# An antibody against a bacterial nucleotidyltransferase domain, side chain by side chain

The starting design is an antibody Fv whose loops sit across a helix, a loop and a second helix near the C-terminus of its target, a bacterial polymerase beta nucleotidyltransferase domain-containing protein. All structures and outcomes here are computed predictions, untested by experiment.

Target sequence: MIDEQRLKQTVQHIVEAAHPSRVILFGSYGRNEATENSDLDLMIIQPRVENQIEEMIHLRQILGSIGIGIDLLIYSEAEFERRRRVPGTVHYWAHREGRTLYEAAH

Starting design: VH: QVQLVQSGAEVKKPGASVKVSCKASGYTFDKDPTNWMRQAPGQGLEWMGWIDQETRKATYADKFQGRVTFTLDTSISTAYMELSRLRSDDTAVYYCARLEDNPNREINEKWGQGTLVTVSS VL: DVVMTQSPLSLPVTLGQPASISCRSSQSLLEDDGNIGLHWYLQKPGQSPQLLIYLASKRAWGVPDRFSGSGSGTDFTLKISRVEAEDVGVYYCMQVYDVPYTFGQGTKLEIK

Numbering runs sequentially along each chain, with no antibody scheme applied. Acidic residues from both antibody chains face the target's arginine run, R82 to R85. Heavy-chain L99 and I107 rest on target P87 and Y92, while heavy-chain D32 and D101 pair with target R96. Each mutant is built on the running best, initially this design, and compared with it.

## The arginine run

What does heavy-chain F29S/W50Q do?

Prediction: It ranks higher and becomes the running best. Heavy-chain Q50 hydrogen-bonds to target R85, where tryptophan lay against it, and the small S29 only grazes target R96, where phenylalanine packed. Both mutations trade a ring for a polar group, and neither can be credited alone.

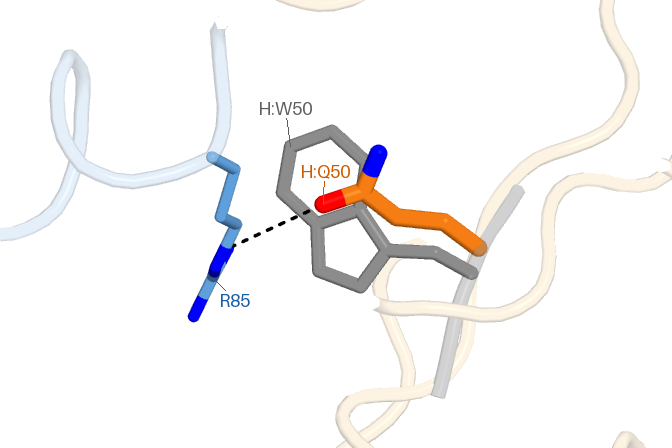
Heavy-chain W50Q beside target R85, with the old side chain gray, the new one orange and the target blue. The close-ups each come from a single predicted structure, whose polar contacts are dashed; the text counts only contacts that most of the models share.

How about heavy-chain Q50Y with light-chain N35T/D98Y?

Prediction: The ranking hardly moves, so the running best stays. Heavy-chain Y50 offers target R85 both a ring and a hydrogen bond. Light-chain T35 gains a hydrogen bond to target R83, while Y98 drops a marginal contact with target R82. Added contacts need not improve a design.

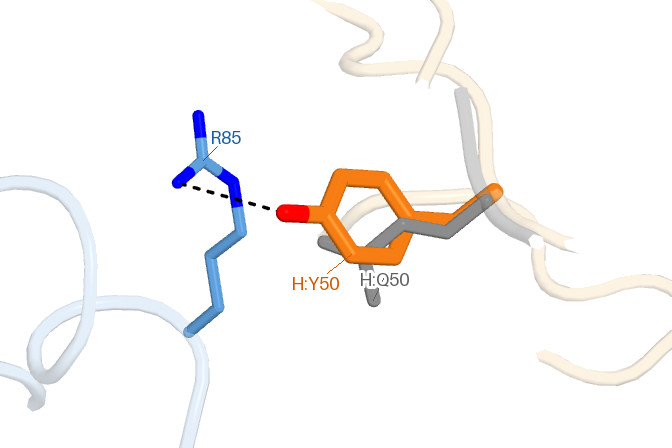
Heavy-chain Q50Y beside target R85.

What happens with heavy-chain Q50W and light-chain E31L?

Prediction: This mutant is more likely to bind, by the model, and both mutations carry forward. The restored tryptophan lies against target R85. Light-chain L31 stays against target R83 but gives up glutamate's salt bridges to R82 and R83, and heavy-chain E54 gains one to target R84. Leucine may suit the hydrocarbon stem of arginine.

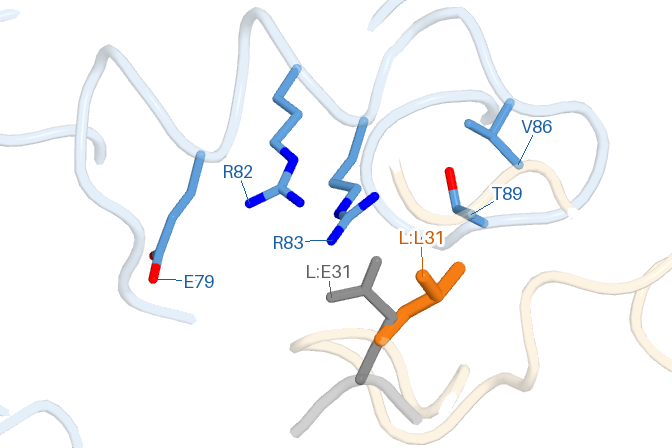
Light-chain E31L among target E79, R82, R83, V86 and T89.

And heavy-chain D52W with light-chain D98Q?

Prediction: The pair is expected to hurt badly. The model cannot place the antibody with confidence. In the running best, heavy-chain D52 pairs with target R84 and R85, and light-chain D98 with target R82. Lost negative charge is a plausible cause, as is tryptophan's bulk.

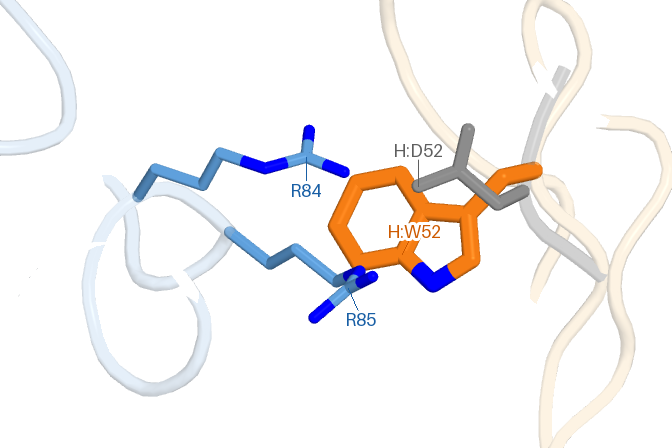
Heavy-chain D52W, overlaid on the earlier pose, near target R84 and R85.

## The aromatic patches around target Y75 and W93

What comes of heavy-chain R56G/D101V with light-chain D32I?

Prediction: The mutant ranks higher and takes over as the running best. Heavy-chain V101 exchanges a salt bridge to target R96 for packing against Y92, W93 and R96. Light-chain I32 lies against target Q52, Y75 and E79, losing polar bonds to target R83 and H91 but removing a negative charge next to E79. Nonpolar side chains may fit these aromatic surfaces better, though no mutation is isolated. Heavy-chain position 56 has no lasting contact either way.

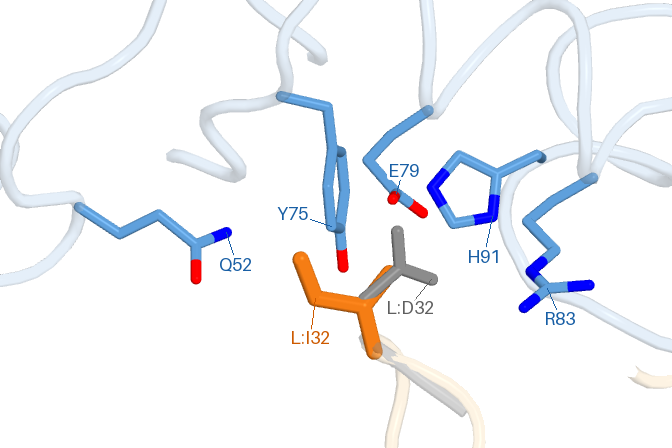
Light-chain D32I among target Q52, Y75, E79, R83 and H91.

How does heavy-chain R105V/I107E with light-chain I32Q fare?

Prediction: It is far less likely to bind, by the model. Both heavy-chain positions let go: R105 had paired with target E97 and rested on W93, and I107 had covered target P87, Y92 and W93. Glutamate is probably a poor match for those rings. Light-chain Q32 retains only target E79.

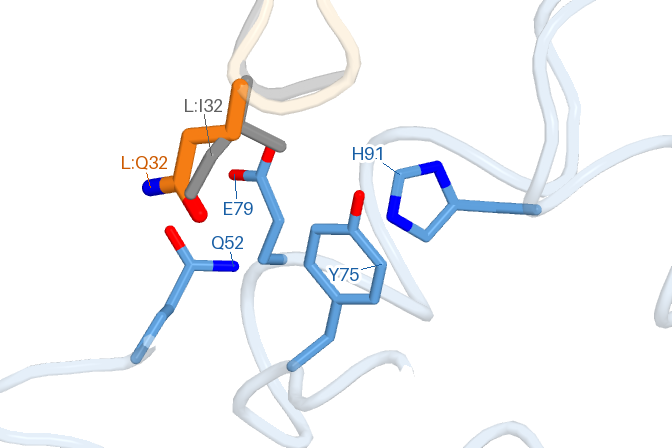
Light-chain I32Q with target Q52, Y75, E79 and H91.

What about heavy-chain D32P/R105N?

Prediction: It ranks far lower. Proline cannot reproduce the aspartate's hydrogen bond to target Y92 or its salt bridge to R96. Heavy-chain N105 still reaches target W93 and E97, but a neutral hydrogen bond replaces the charge pair. Either loss could matter.

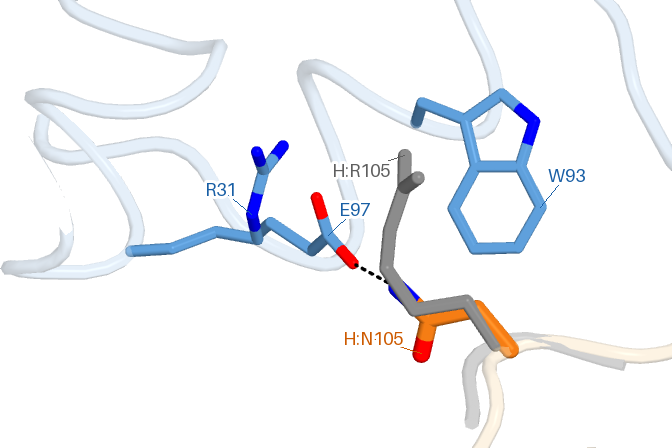
Heavy-chain R105N beside target R31, W93 and E97.

Where does heavy-chain R105G with light-chain Y97L land?

Prediction: It ranks far below the running best, with no reliable placement. Glycine removes the side chain that spanned target R31, W93 and E97. Light-chain Y97 bonds to target R82 and R83 through its backbone, which leucine also has, so suspicion leans toward the glycine.

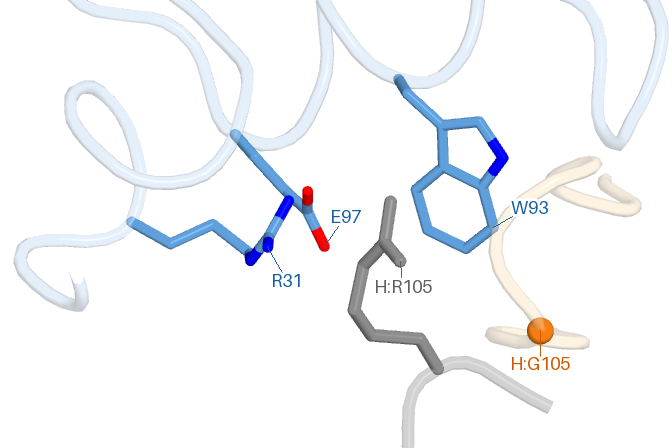
Heavy-chain R105G, overlaid on the earlier pose, near target R31, W93 and E97.

## The central loop and its flanks

What is the effect of heavy-chain S29F with light-chain N35I?

Prediction: Binding becomes much less likely, by the model, and the pose is uncertain. Heavy-chain S29 only brushes target R96, as light-chain N35 does target G88 to V90. Larger nonpolar residues might crowd the antibody's loops, but such faint contacts do not explain the drop.

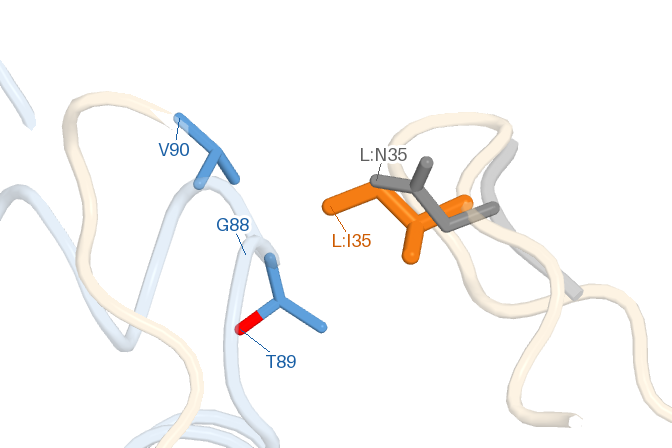
Light-chain N35I, overlaid on the earlier pose, near target G88, T89 and V90.

What if heavy-chain I107D joins light-chain I32H/D33M?

Prediction: These are expected to hurt greatly, and no dependable pose emerges. Heavy-chain D107 puts charge where isoleucine met target P87, Y92 and W93. The light chain loses both the isoleucine against target Y75 and the aspartate that hydrogen-bonds to the backbone of target V90. Any of these could contribute.

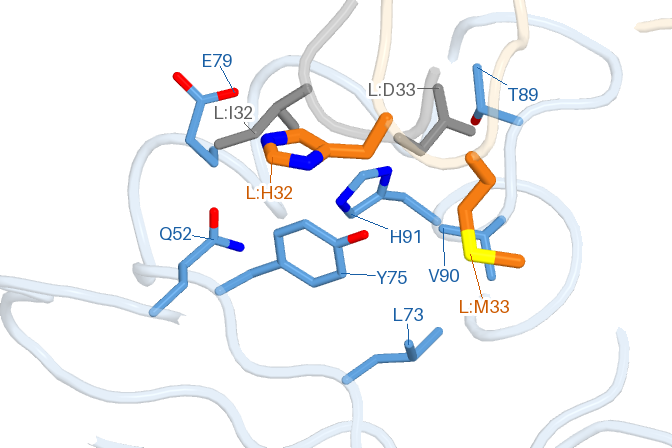
Light-chain I32H/D33M, overlaid on the earlier pose, near target Q52, Y75, E79, T89, V90 and H91.

How does light-chain L55W/Y101M compare?

Prediction: It ranks much lower, and the model settles on no clear pose. In the running best, light-chain L55 sits on target G88, and Y101 skims target V86. Packing against glycine means approaching the backbone closely, which may leave no room for tryptophan.

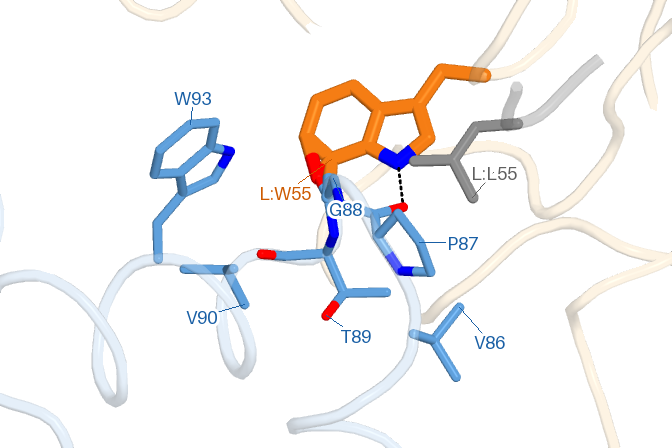
Light-chain L55W beside target V86 to V90 and W93.

What does light-chain I32S/Y97L do?

Prediction: It ranks about level and is not kept. Light-chain S32 trades isoleucine's broader packing for contact and a hydrogen bond with target E79. Light-chain L97 preserves the backbone bond to target R83. Its tolerance here further suggests that heavy-chain R105G drove the earlier fall.

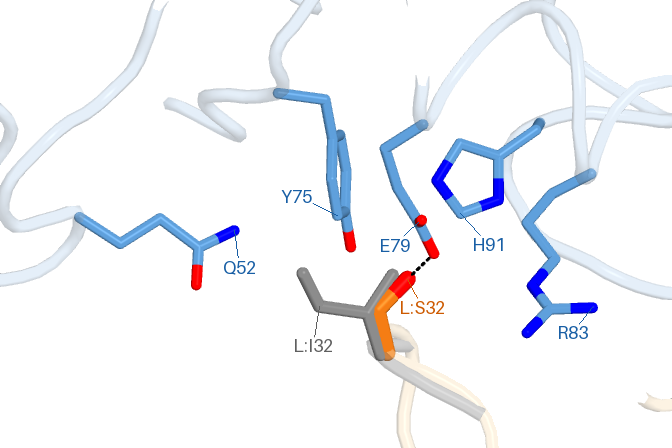
Light-chain I32S among target Q52, Y75, E79, R83 and H91.

And heavy-chain S29A with light-chain L55Q/Y97R?

Prediction: By the model, this mutant is much less likely to bind. Its placement is unresolved. Light-chain R97 would bring positive charge toward target R82 and R83, and Q55 replaces the nonpolar cover on target G88. Both are plausible costs, and an effect of heavy-chain A29 cannot be excluded.

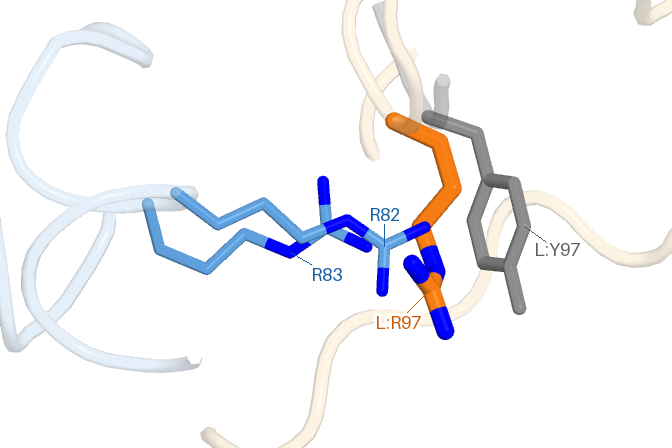
Light-chain Y97R, overlaid on the earlier pose, near target R82 and R83.

What follows from heavy-chain S29F with light-chain I32D/I36T?

Prediction: The ranking falls steeply, and the antibody sits differently. Light-chain D32 leaves target Q52, Y75 and E79 for G88 to V90, while heavy-chain F29 and light-chain T36 make no stable contact. Repulsion from target E79 may contribute, but earlier designs held aspartate there, so it is at most a partial explanation.

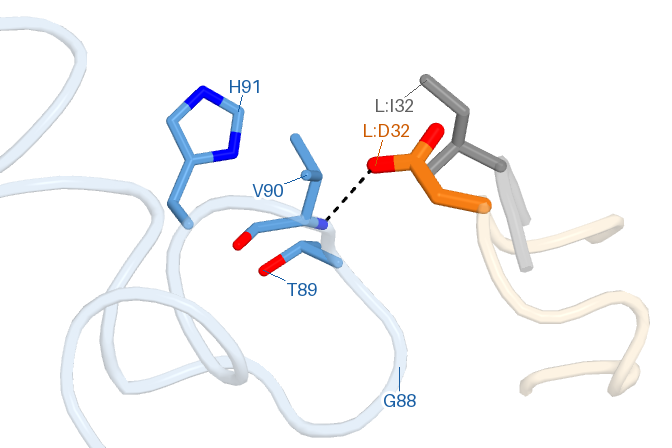
Light-chain I32D near target G88 to H91, with the old binder overlaid on the new pose.

## Around target P87 and Y92

How does heavy-chain L99M with light-chain D98Y fare?

Prediction: The combination is expected to hurt severely. Heavy-chain M99 keeps target P87 but loses Y92, and light-chain H39 and Y54 slip off target P87. Light-chain Y98 forfeits the salt bridge to target R82. D98Y was tolerated in an earlier mutant, perhaps because that bridge had not yet formed.

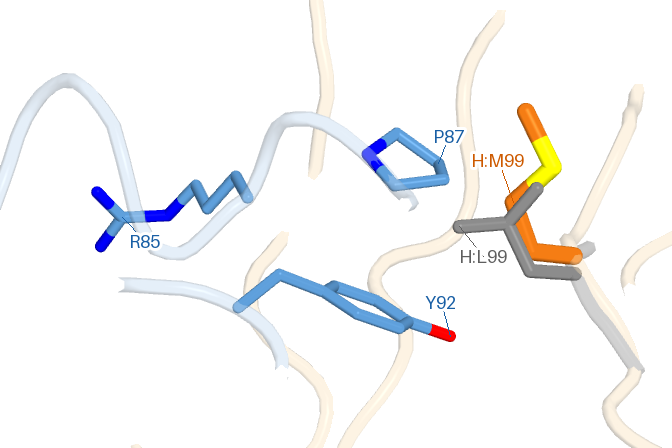
Heavy-chain L99M with target R85, P87 and Y92.

What about heavy-chain L99P/N104E with light-chain I32S?

Prediction: It is about as likely to bind, by the model, and the running best stands. Heavy-chain P99 also keeps target P87 and loses Y92, so that loss alone seems unable to explain the methionine mutant. Heavy-chain position 104 stays clear of the target, and light-chain S32 touches target Y75 and hydrogen-bonds to E79.

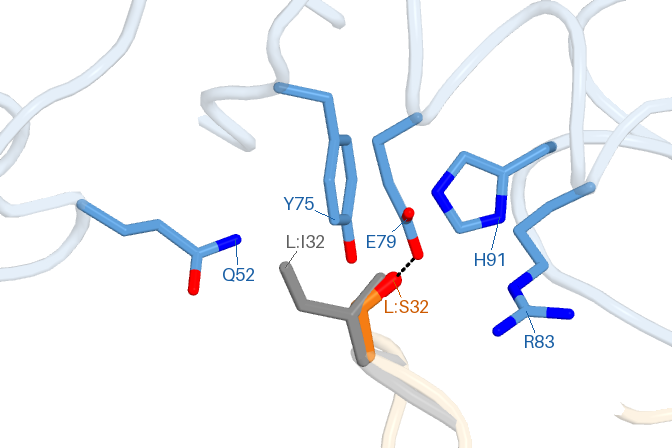
Light-chain I32S beside target Q52, Y75, E79, R83 and H91.

## The polar contacts around the loop

What happens with heavy-chain P33E and light-chain D33L?

Prediction: The mutant ranks far lower. Heavy-chain E33 adds a salt bridge to target R85, but heavy-chain E54 loses its own to target R84. Light-chain L33 still touches target V90, yet cannot hydrogen-bond to its backbone and leaves T89 and H91. The losses apparently outweigh the new charge pair.

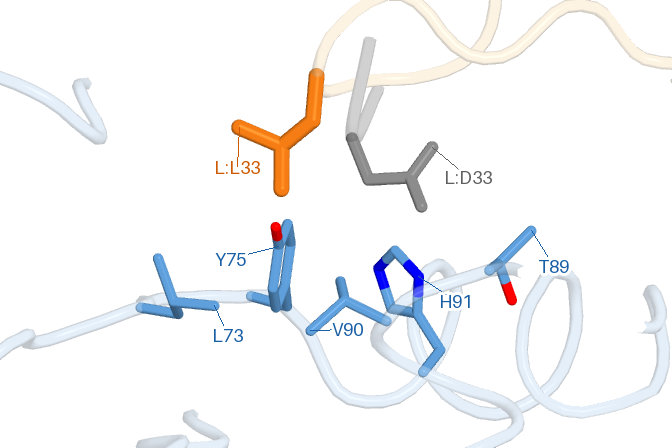
Light-chain D33L among target L73, Y75, T89, V90 and H91.

Where does heavy-chain P33Q/E54K/R105Y rank?

Prediction: It ranks lower than the running best. Heavy-chain Q33 hydrogen-bonds to the backbone of target R85, and Y105 keeps its packing while bonding to target E33. However, tyrosine cannot form the salt bridge to target E97, and heavy-chain K54 abandons target R84 and H95. Lost charge pairing is a likely cost.

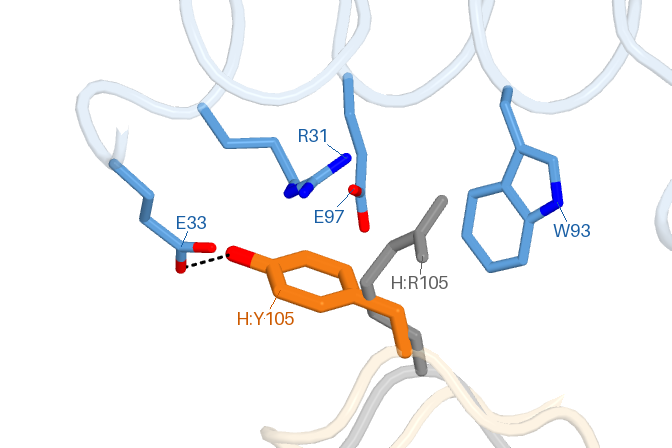
Heavy-chain R105Y with target R31, E33, W93 and E97.

## The whole interface

The overall best carries heavy-chain F29S/R56G/D101V and light-chain E31L/D32I, with heavy-chain W50 restored. It ranks far higher than the start, and its interface is predicted with confidence.

Final design: VH: QVQLVQSGAEVKKPGASVKVSCKASGYTSDKDPTNWMRQAPGQGLEWMGWIDQETGKATYADKFQGRVTFTLDTSISTAYMELSRLRSDDTAVYYCARLEVNPNREINEKWGQGTLVTVSS VL: DVVMTQSPLSLPVTLGQPASISCRSSQSLLLIDGNIGLHWYLQKPGQSPQLLIYLASKRAWGVPDRFSGSGSGTDFTLKISRVEAEDVGVYYCMQVYDVPYTFGQGTKLEIK

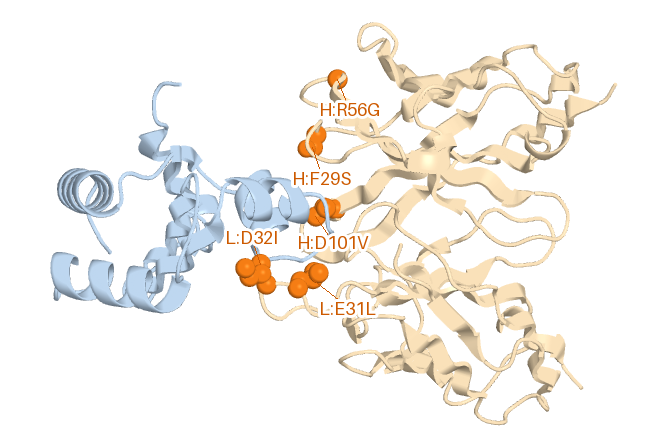
The final complex, with the target pale blue, the binder pale orange and side chains that differ from the start as orange spheres.

Because the mutations come in groups, what this target wants at any one position is an inference. The predictions favor nonpolar cover over target P87, G88, Y92 and W93, supplied by heavy-chain L99, V101 and I107 and light-chain L55. They also favor leucine at light-chain 31 against target R83, and isoleucine or serine at light-chain 32 beside target E79.

Around that cover, they favor matched charges: acids at heavy-chain 52 and 54 and light-chain 98 for the arginine run, aspartate at heavy-chain 32 for target R96, and arginine at heavy-chain 105 for target E97. Aspartate at light-chain 33 supplies a hydrogen bond to the backbone of target V90.

The predictions argue against an acid at heavy-chain 107, a nonpolar residue at light-chain 33, positive charge facing the arginine run, and large rings at heavy-chain 29 and 52 or light-chain 55.